# Substitutions in an antibody Fv against ribosomal protein bS20

The target was small ribosomal subunit protein bS20 from Entomospira.

Target sequence: MPNSRDSRKRDRQSKSVRLHNRSSKSAVRTVVKKFEYDLDEGKVSPENLRLVIKNLDTASRKGLIKKNAAARKKSRLMKRVNKLGKV

Starting Fv, with each chain numbered sequentially (H: marks heavy, L: marks light, and target residues have no prefix): VH: QVQLVQSGAEVKKPGASVKVSCRASGYTITDHITSWVRQAPGQGLEWMGWINAYKGKTDYSQKLQGRVTMTTDTSTNTVYMELRTLQSDDTAVYYCARNAGGVVYPYYYYGMDVWGQGTTVTVSS VL: DVVMTQSPLSLPVTLGQPASISCRSSQSVTEFKAFESLNWFQQGPGQSPRRLIYKISNRASGVPDRFSGSGSGTDFTLKISRVEAEDVGVYYCMQGTYHPPTFGGGTKVEIK

Structure prediction before any mutation:
């Protein structure tokens, strides 16, 4: 008979990974929404911009969002940020 | 025309305080961030903090936090920097400087375009 | 804090010759265009600092065109194409991208 112990272990790990990914995807959305709020309020810094970029890059690397979707979001955010630096 | 004129040199003992004035002419202090920078003898420039007279906000270097206070008097168009609990390593020339980008963040995007003449503070026992 | 390292510390130059001053930051100050703040100041003997360059390469008003700034990332350069007697003094770079703003240690330019 197949080794059911290895099958149960893989199933527990797969379930834990799905719950972690759902929580991680929600955390990324939260970081992005916070940044967009700060952007509308003119409260953007290089530090919080780096954080949102890092979260988008990490989510893309882990397959939580598609590479092209992450790239488009970053591009849109950067265009808005670059307009804030003008006086 | 745009000018920052600082108060004169001061000699202080350890533990005393000093308050340096910086009077602006040719512009209104609520239109620009004012930064304070000091320079110990033979050494480089050290950022101390800034004051936004428009919003009534300040930010101080971590090193000086708790010992420095910056204030304004808009009726005389003057910025003040007070440094308390003076020690010998506070001996320096103290500069006020106008941030060129006005009161719009990022405050140092254009650097500091107008500097005061400096105020020498000597701390000795 | 972002550490700004200047080289050389001392730069003896001949009148009419070019001079070049290096400034290196411990992290990129050009990662985001909206926050690029790399500035150069000149301090003549016994004088207050004077702004020369802001945003890497923009000359301040009244600064002669023999002064130029360049660079990206962590590496920045101030050049004087033909050194004149009034150019003696100490030159400082400053980053204002990251809090707190920080200065380089300075480069003393003197006529040999």
């Amino acid at each position: 008979m197949p080794n059911s112990r290895d099958s149960r272990k893989r199933d527990r790990q797969s379930k834990s990974v799905r719950l972690h990914n759902r929580s991680s995807k929600s955390a990324v959305r939260t970081v992005v929404k916070k940044f967009e709020y700060d952007l509308d309020e003119g409260k953007v810094s290089p530090e919080n911009l780096r954080l949102v970029i890092k979260n988008l890059d990490t989510a893309s690397r882990k397959g939580l969002i598609k590479k092209n979707a992450a790239a488009r979001k970053k591009s849109r955010l950067m265009k808005r940020v670059n307009k804030l630096g003008k006086v | 025309q745009v000018q920052l004129v600082q108060s004169g040199a001061e000699v202080k003992k350890p533990g005393a305080s000093v308050k340096v004035s910086c009077r602006a002419s040719g512009y209104t202090i609520t239109d620009h961030i004012t930064s304070w920078v000091r320079q110990a003898p033979g050494q480089g420039l050290e950022w101390m903090g800034w004051i936004n007279a428009y919003k009534g906000k300040t930010d101080y270097s971590q090193k000086l936090q708790g010992r420095v206070t910056m204030t304004t008097d808009t009726s005389t168009n003057t910025v003040y920097m007070e440094l308390r609990t003076l020690q010998s390593d506070d001996t320096a020339v103290y500069y006020c400087a106008r941030n060129a980008g006005g009161v719009v963040y990022p405050y140092y995007y254009y650097g500091m375009d107008v500097w005061g003449q400096g105020t020498t503070v000597t701390v000795s026992s | 804090d972002v550490v700004m390292t200047q080289s050389p510390l001392s730069l003896p130059v001949t009148l009419g010759q070019p001079a070049s001053i290096s400034c290196r930051s411990s992290q990129s100050v050009t990662e985001f265009k909206a926050f690029e703040s790399l500035n150069w100041f000149q301090q003549g003997p016994g004088q207050s600092p004077r702004r020369l360059i802001y945003k890497i390469s923009n000359r301040a008003s009244g600064v002669p065109d023999r002064f130029s700034g360049s660079g990206s990332g962590t590496d920045f350069t101030l050049k004087i194409s033909r050194v004149e007697a009034e150019d003696v003094g100490v030159y400082y770079c400053m980053q204002g991208t990251y809090h707190p703003p920080t200065f380089g240690g300075g480069t003393k330019v003197e006529i040999k």

All structures and binding changes described here were computed predictions, with none measured experimentally.

## Trial 1. L: F to L at position 32 and A to S at position 34

These CDR-L1 substitutions were predicted to weaken binding greatly relative to the starting design. L:F32 had rested against P46, L49 and R50, and L:A34 against V81 and N82. The variant could not be placed reliably, but a smaller side chain and a more polar one may both have suited this largely nonpolar surface poorly.

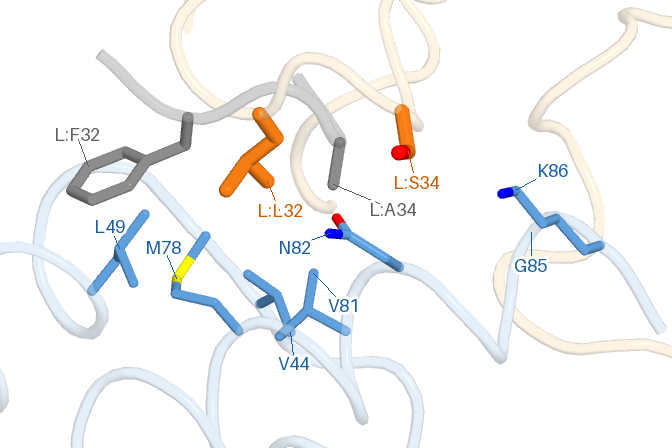
L: F to L at position 32 and A to S at position 34 near L49, V81 and N82, with old side chains gray, new ones orange and target residues blue. In every panel, a dashed line is a polar contact in that particular model; the description keeps to bonds found in a majority of the models.

## Trial 2. L: F to I at position 35 and Y to E at position 98

Predicted binding weakened sharply with this CDR-L1 and CDR-L3 pair. L:F35 had covered V44, S45, P46 and V81, while L:Y98 lay against P46 and E47. No dependable pose emerged. Losing both rings probably cost packing, and the new glutamate may have been repelled by E47.

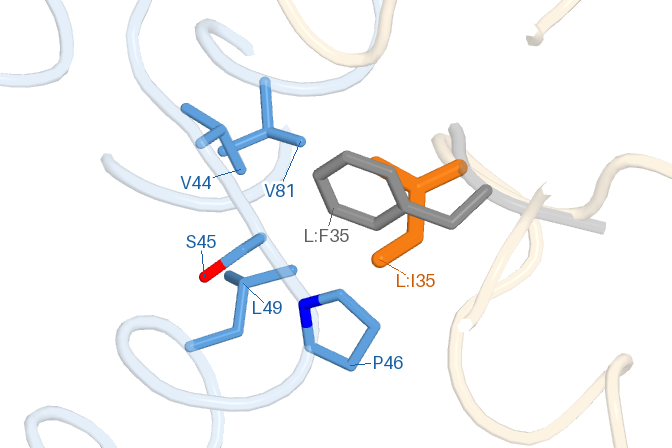
L: F to I at position 35, with V44, S45, P46, L49 and V81.

## Trial 3. L: F to Y at position 35 and Y to F at position 98

Exchanging these aromatic residues was also predicted to weaken binding severely, leaving the pose uncertain. The exchange added a hydroxyl to the ring that had faced V44 and V81 and removed one beside P46 and E47. Aromatic character alone was apparently insufficient.

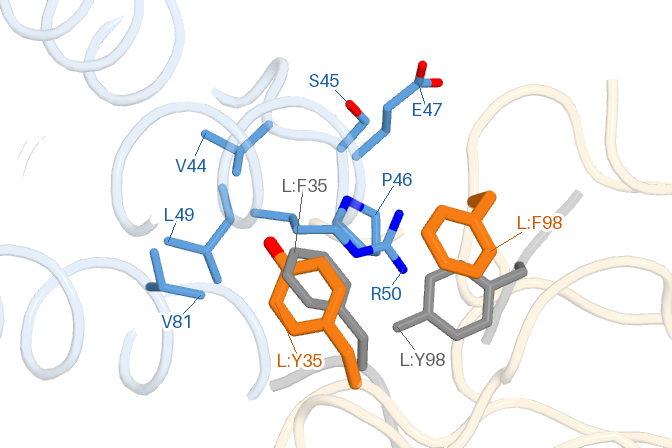
L: F to Y at position 35 and Y to F at position 98, with V44, P46, E47 and V81.

## Trial 4. L: E to V at position 31 and Y to S at position 98

A large weakening of binding was predicted. L:E31, in CDR-L1, had formed a salt bridge with R50, which valine could not supply. Serine offered little to replace the ring against P46 and E47. With no trustworthy pose, either loss remained a possible cause.

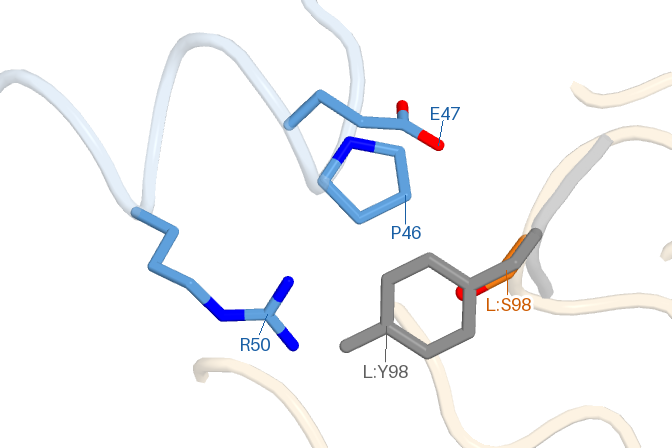
L: Y to S at position 98, overlaid on the earlier pose beside P46, E47 and R50.

## Trial 5. H: Y to I at position 109; L: E to R at position 31

This combination was predicted to weaken binding markedly. H:Y109, in CDR-H3, had leaned on G85. The new arrangement was unresolved, though putting arginine in place of the salt bridge partner of R50 plausibly turned attraction into repulsion.

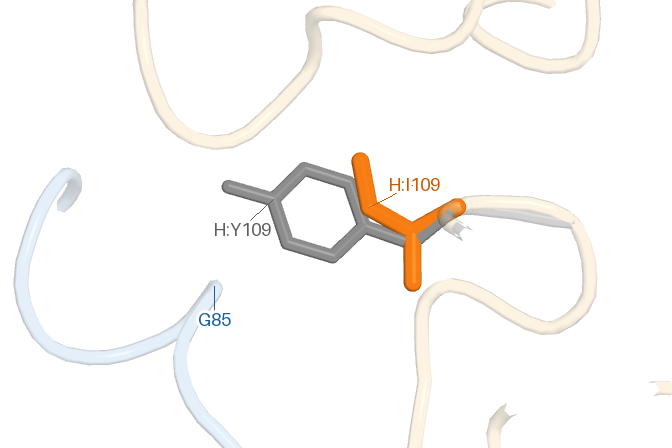
H: Y to I at position 109, overlaid on the earlier pose beside G85.

## Trial 6. H: Y to L at position 105; L: T to N at position 97

Binding was predicted to weaken steeply after these CDR-H3 and CDR-L3 substitutions. H:Y105 had contacted V44, whereas L:T97 only grazed P46. The variant had no credible pose, and those modest contacts did not explain so large a drop.

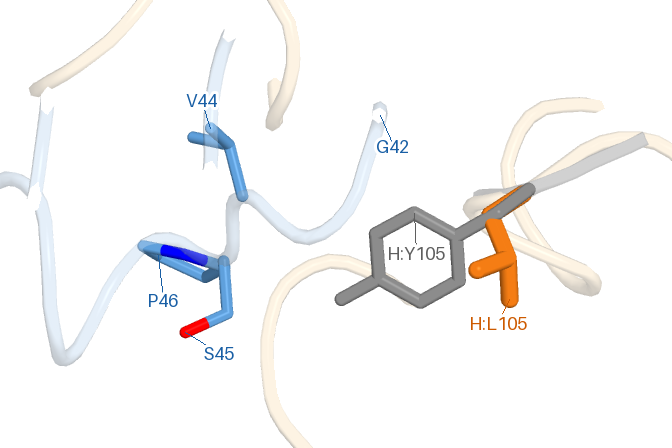
H: Y to L at position 105, overlaid on the earlier pose near G42, V44, S45 and P46.

## Trial 7. H: Y to N at position 105 and P to E at position 106

These CDR-H3 substitutions were predicted to strengthen binding, and both were carried forward. Where tyrosine had packed against V44, H:N105 hydrogen bonded to its backbone. H:P106 had merely brushed G85, but H:E106 made a backbone-to-backbone hydrogen bond with G42.

The pose shifted: L:F35 gained contact with L49, while H:Y109 lost its packing on G85 and H:Y110 its packing on V87. Asparagine's amide suits exposed backbone, and replacing proline frees a backbone NH, so both may have helped CDR-H3 engage this target loop.

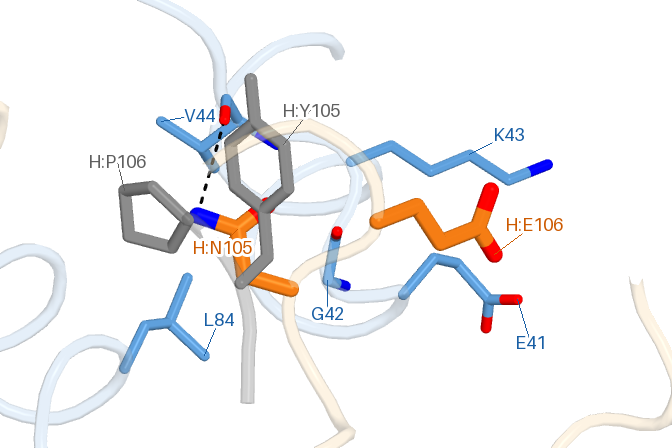
H: Y to N at position 105 and P to E at position 106 near G42, K43 and V44, with the old binder overlaid on the new pose.

## Trial 8. H: K to L at position 55; L: F to V at position 35

Against the best design so far, now that of trial 7, this pair was predicted to weaken binding drastically. H:K55, in CDR-H2, had hydrogen bonded to the E41 backbone, which a leucine side chain cannot do. Valine was probably too small to span V44, S45, P46, L49 and V81 as L:F35 had, although the pose was too uncertain to tell.

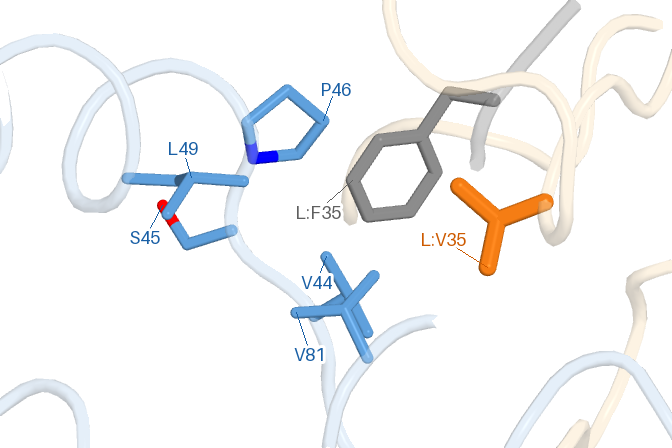
L: F to V at position 35, with V44, S45, P46, L49 and V81.

## Trial 9. L: F to Y at position 35 and Y to F at position 98

Repeated on the trial 7 design, the aromatic exchange was again predicted to weaken binding greatly. L:Y35 gained a hydrogen bond to the V44 backbone but lost contact with L49, while L:F98 stayed against P46 and E47. H:Y110 also lost a hydrogen bond to the G85 backbone. The new polar contact apparently did not compensate for a disturbed fit.

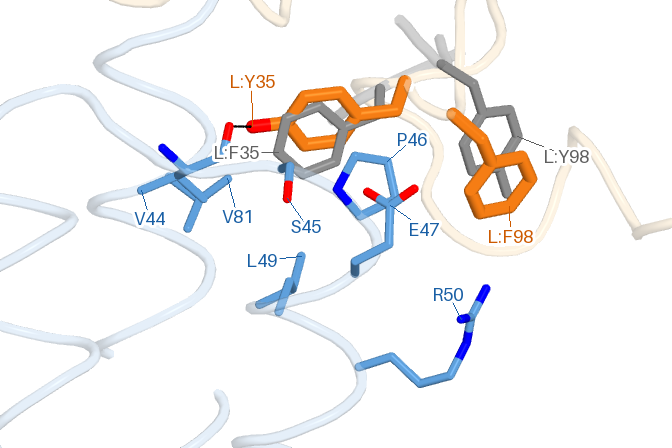
L: F to Y at position 35 and Y to F at position 98, with V44, P46, E47 and L49.

## Trial 10. H: K to L at position 55 and E to W at position 106

Here the prediction was weaker binding. H:L55 made no lasting contact in place of the bond to E41. H:W106 only skimmed G42 and K43, without the backbone bond to G42. Hydrophobic bulk seemed a poor replacement for hydrogen bonds along this polar stretch.

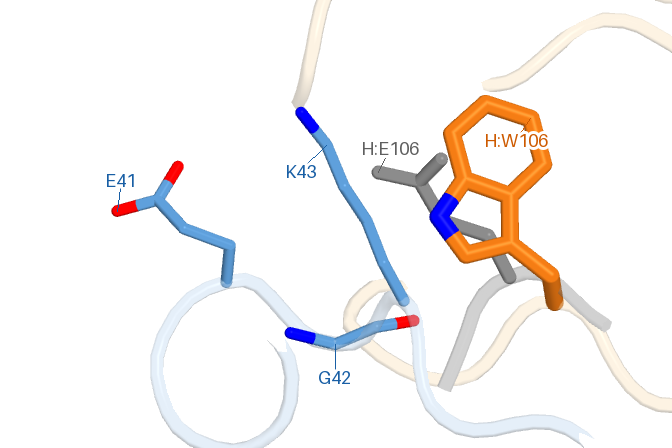
H: E to W at position 106, with E41, G42 and K43.

## Trial 11. L: F to D at position 35 and Y to F at position 98

The pair was predicted to weaken binding substantially, and no reliable complex resulted. Position 98 kept a ring, but aspartate put a small, charged group where L:F35 had met V44, L49 and V81. Burying that charge would probably have been costly.

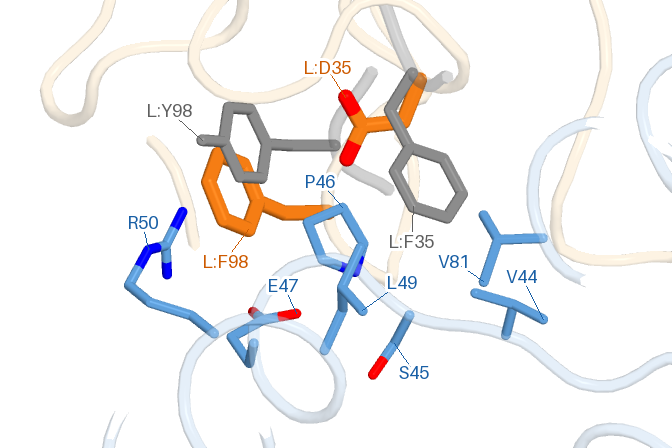
L: F to D at position 35 and Y to F at position 98, with V44, P46, L49 and V81.

## Trial 12. H: G to A at position 101; L: F to R at position 32

Predicted binding weakened dramatically, with the placement left in doubt. H:G101, in CDR-H3, had scarcely reached V87, while L:F32 had packed against P46, L49, R50 and I53. Arginine may have fitted poorly among nonpolar residues and beside R50, and alanine may have restricted the heavy-chain loop.

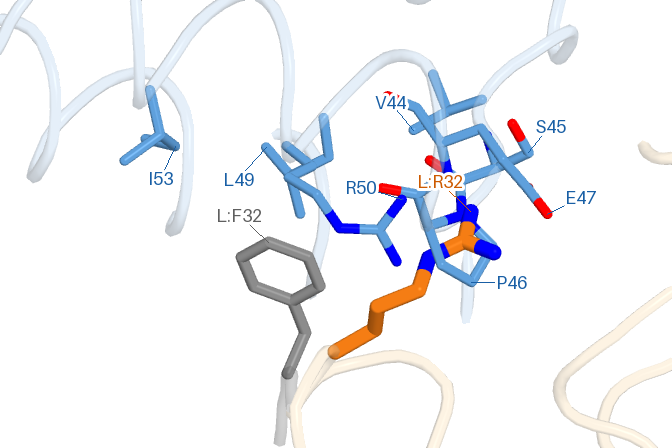
L: F to R at position 32, overlaid on the earlier pose near P46, L49, R50 and I53.

## Trial 13. H: E to D at position 106; L: T to D at position 97

Introducing these aspartates was predicted to weaken binding. Yet H:D106 retained the backbone bond with G42, and L:D97 packed against P46, which threonine had only grazed. The contacts gave no clear reason for the decline.

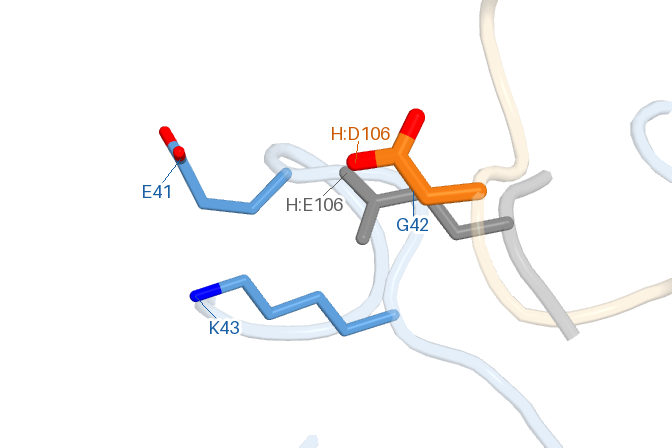
H: E to D at position 106, with E41, G42 and K43.

## Trial 14. H: E to Q at position 106 and Y to V at position 107

Binding was predicted to weaken with this CDR-H3 pair. H:Q106 bonded to the E41 backbone, replacing the bond with G42. H:Y107 had lain along K43, V44 and S45, but valine made only glancing contact with G42 and V44. Reduced packing or the altered bond could have been responsible.

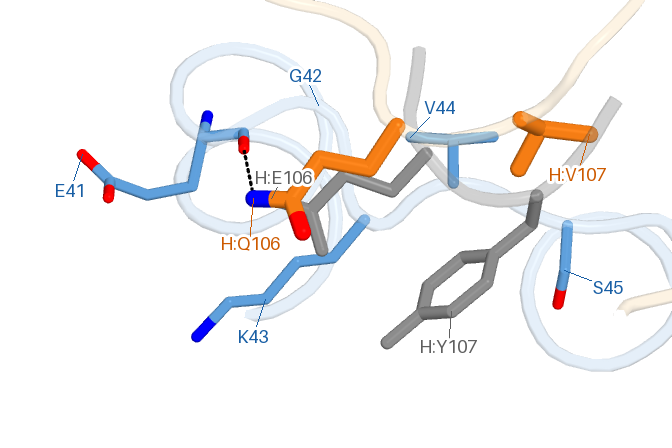
H: E to Q at position 106 and Y to V at position 107, with E41 through S45.

## Trial 15. H: G to D at position 101; L: E to F at position 31

These substitutions were predicted to weaken binding heavily. L:E31 had both packed against R50 and paired with its charge, and phenylalanine could not preserve that salt bridge. Aspartate may also have constrained CDR-H3 near V87, but there was no convincing pose to inspect.

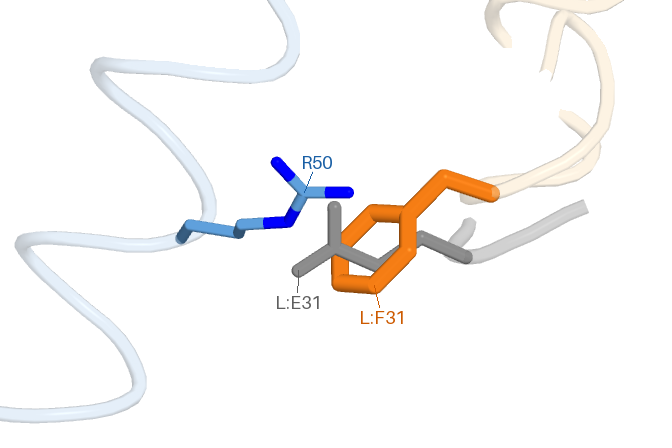
L: E to F at position 31, with R50.

## Trial 16. H: V to K at position 104; L: Y to H at position 54

This CDR-H3 and framework pair was predicted to strengthen binding and became the best design so far. H:V104 had packed against L84, whereas lysine only brushed G42 and L84. Light-chain position 54 made no steady contact before or after. Nearby, H:N105 gained a hydrogen bond to the K43 backbone and packing against V44, suggesting an indirect benefit through better seating of the loop.

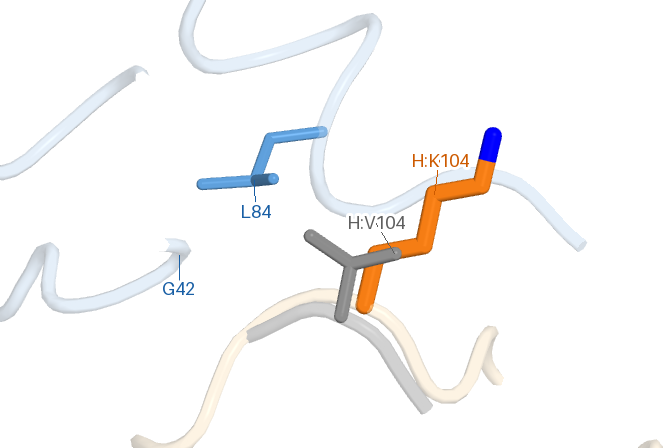
H: V to K at position 104, with G42 and L84.

## Trial 17. H: Y to K at position 110; L: E to S at position 36

Added to the trial 16 design, these CDR-H3 and CDR-L1 substitutions were predicted to strengthen binding further and were kept. H:Y110 had packed against G85, while H:K110 hydrogen bonded to its backbone. Light-chain position 36 had no steady contact in either form.

H:V103 and H:K104 gained backbone-to-backbone bonds with V87, and H:K104 also packed against it, although L:Y98 lost a hydrogen bond to R50. Lysine's amino group may have suited the exposed carbonyls at this helix end.

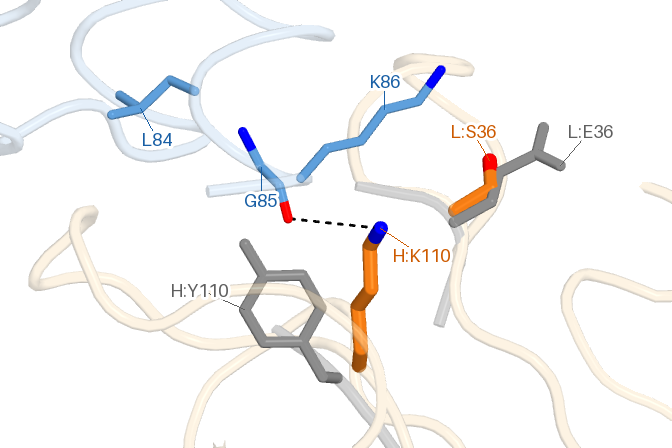
H: Y to K at position 110 and L: E to S at position 36, with L84, G85 and K86.

## The final design

The best design overall combined the substitutions from trials 7, 16 and 17. It was predicted to bind far more strongly than the start, with a confidently modelled interface.

Final sequence: VH: QVQLVQSGAEVKKPGASVKVSCRASGYTITDHITSWVRQAPGQGLEWMGWINAYKGKTDYSQKLQGRVTMTTDTSTNTVYMELRTLQSDDTAVYYCARNAGGVKNEYYYKGMDVWGQGTTVTVSS VL: DVVMTQSPLSLPVTLGQPASISCRSSQSVTEFKAFSSLNWFQQGPGQSPRRLIHKISNRASGVPDRFSGSGSGTDFTLKISRVEAEDVGVYYCMQGTYHPPTFGGGTKVEIK

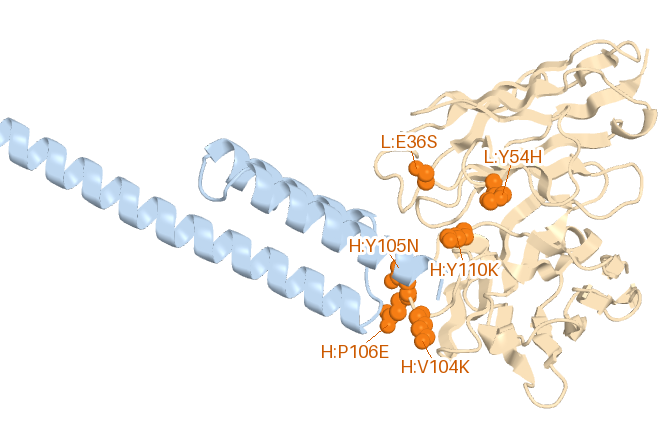
The final complex, with the target pale blue, the binder pale orange and side chains that differ from the start as orange spheres.

## What the target wanted from a binder

Because substitutions always came in pairs, preferences at individual positions remained inferences.

On the light chain, the predictions favored phenylalanine at L:F32 and L:F35, covering the patch around V44, P46, L49 and V81. They also favored the acidic L:E31 opposite R50 and the ring of L:Y98 against P46.

In CDR-H3, they favored hydrogen bonds to the target's backbone. The small amide of H:N105 engaged K43 and V44, and the amino group of H:K110 reached G85. The backbone of H:E106 paired with G42, that of H:G102 with G85, and those of H:V103 and H:K104 with V87. H:Y107 added aromatic packing against S45 and P46.

The predictions argued against shrinking or adding polarity to the two phenylalanines, removing the acid facing R50, or replacing L:Y98. Variants that altered H:G101, H:K55, H:E106 or H:Y107 also fared worse, even when the substitution was conservative.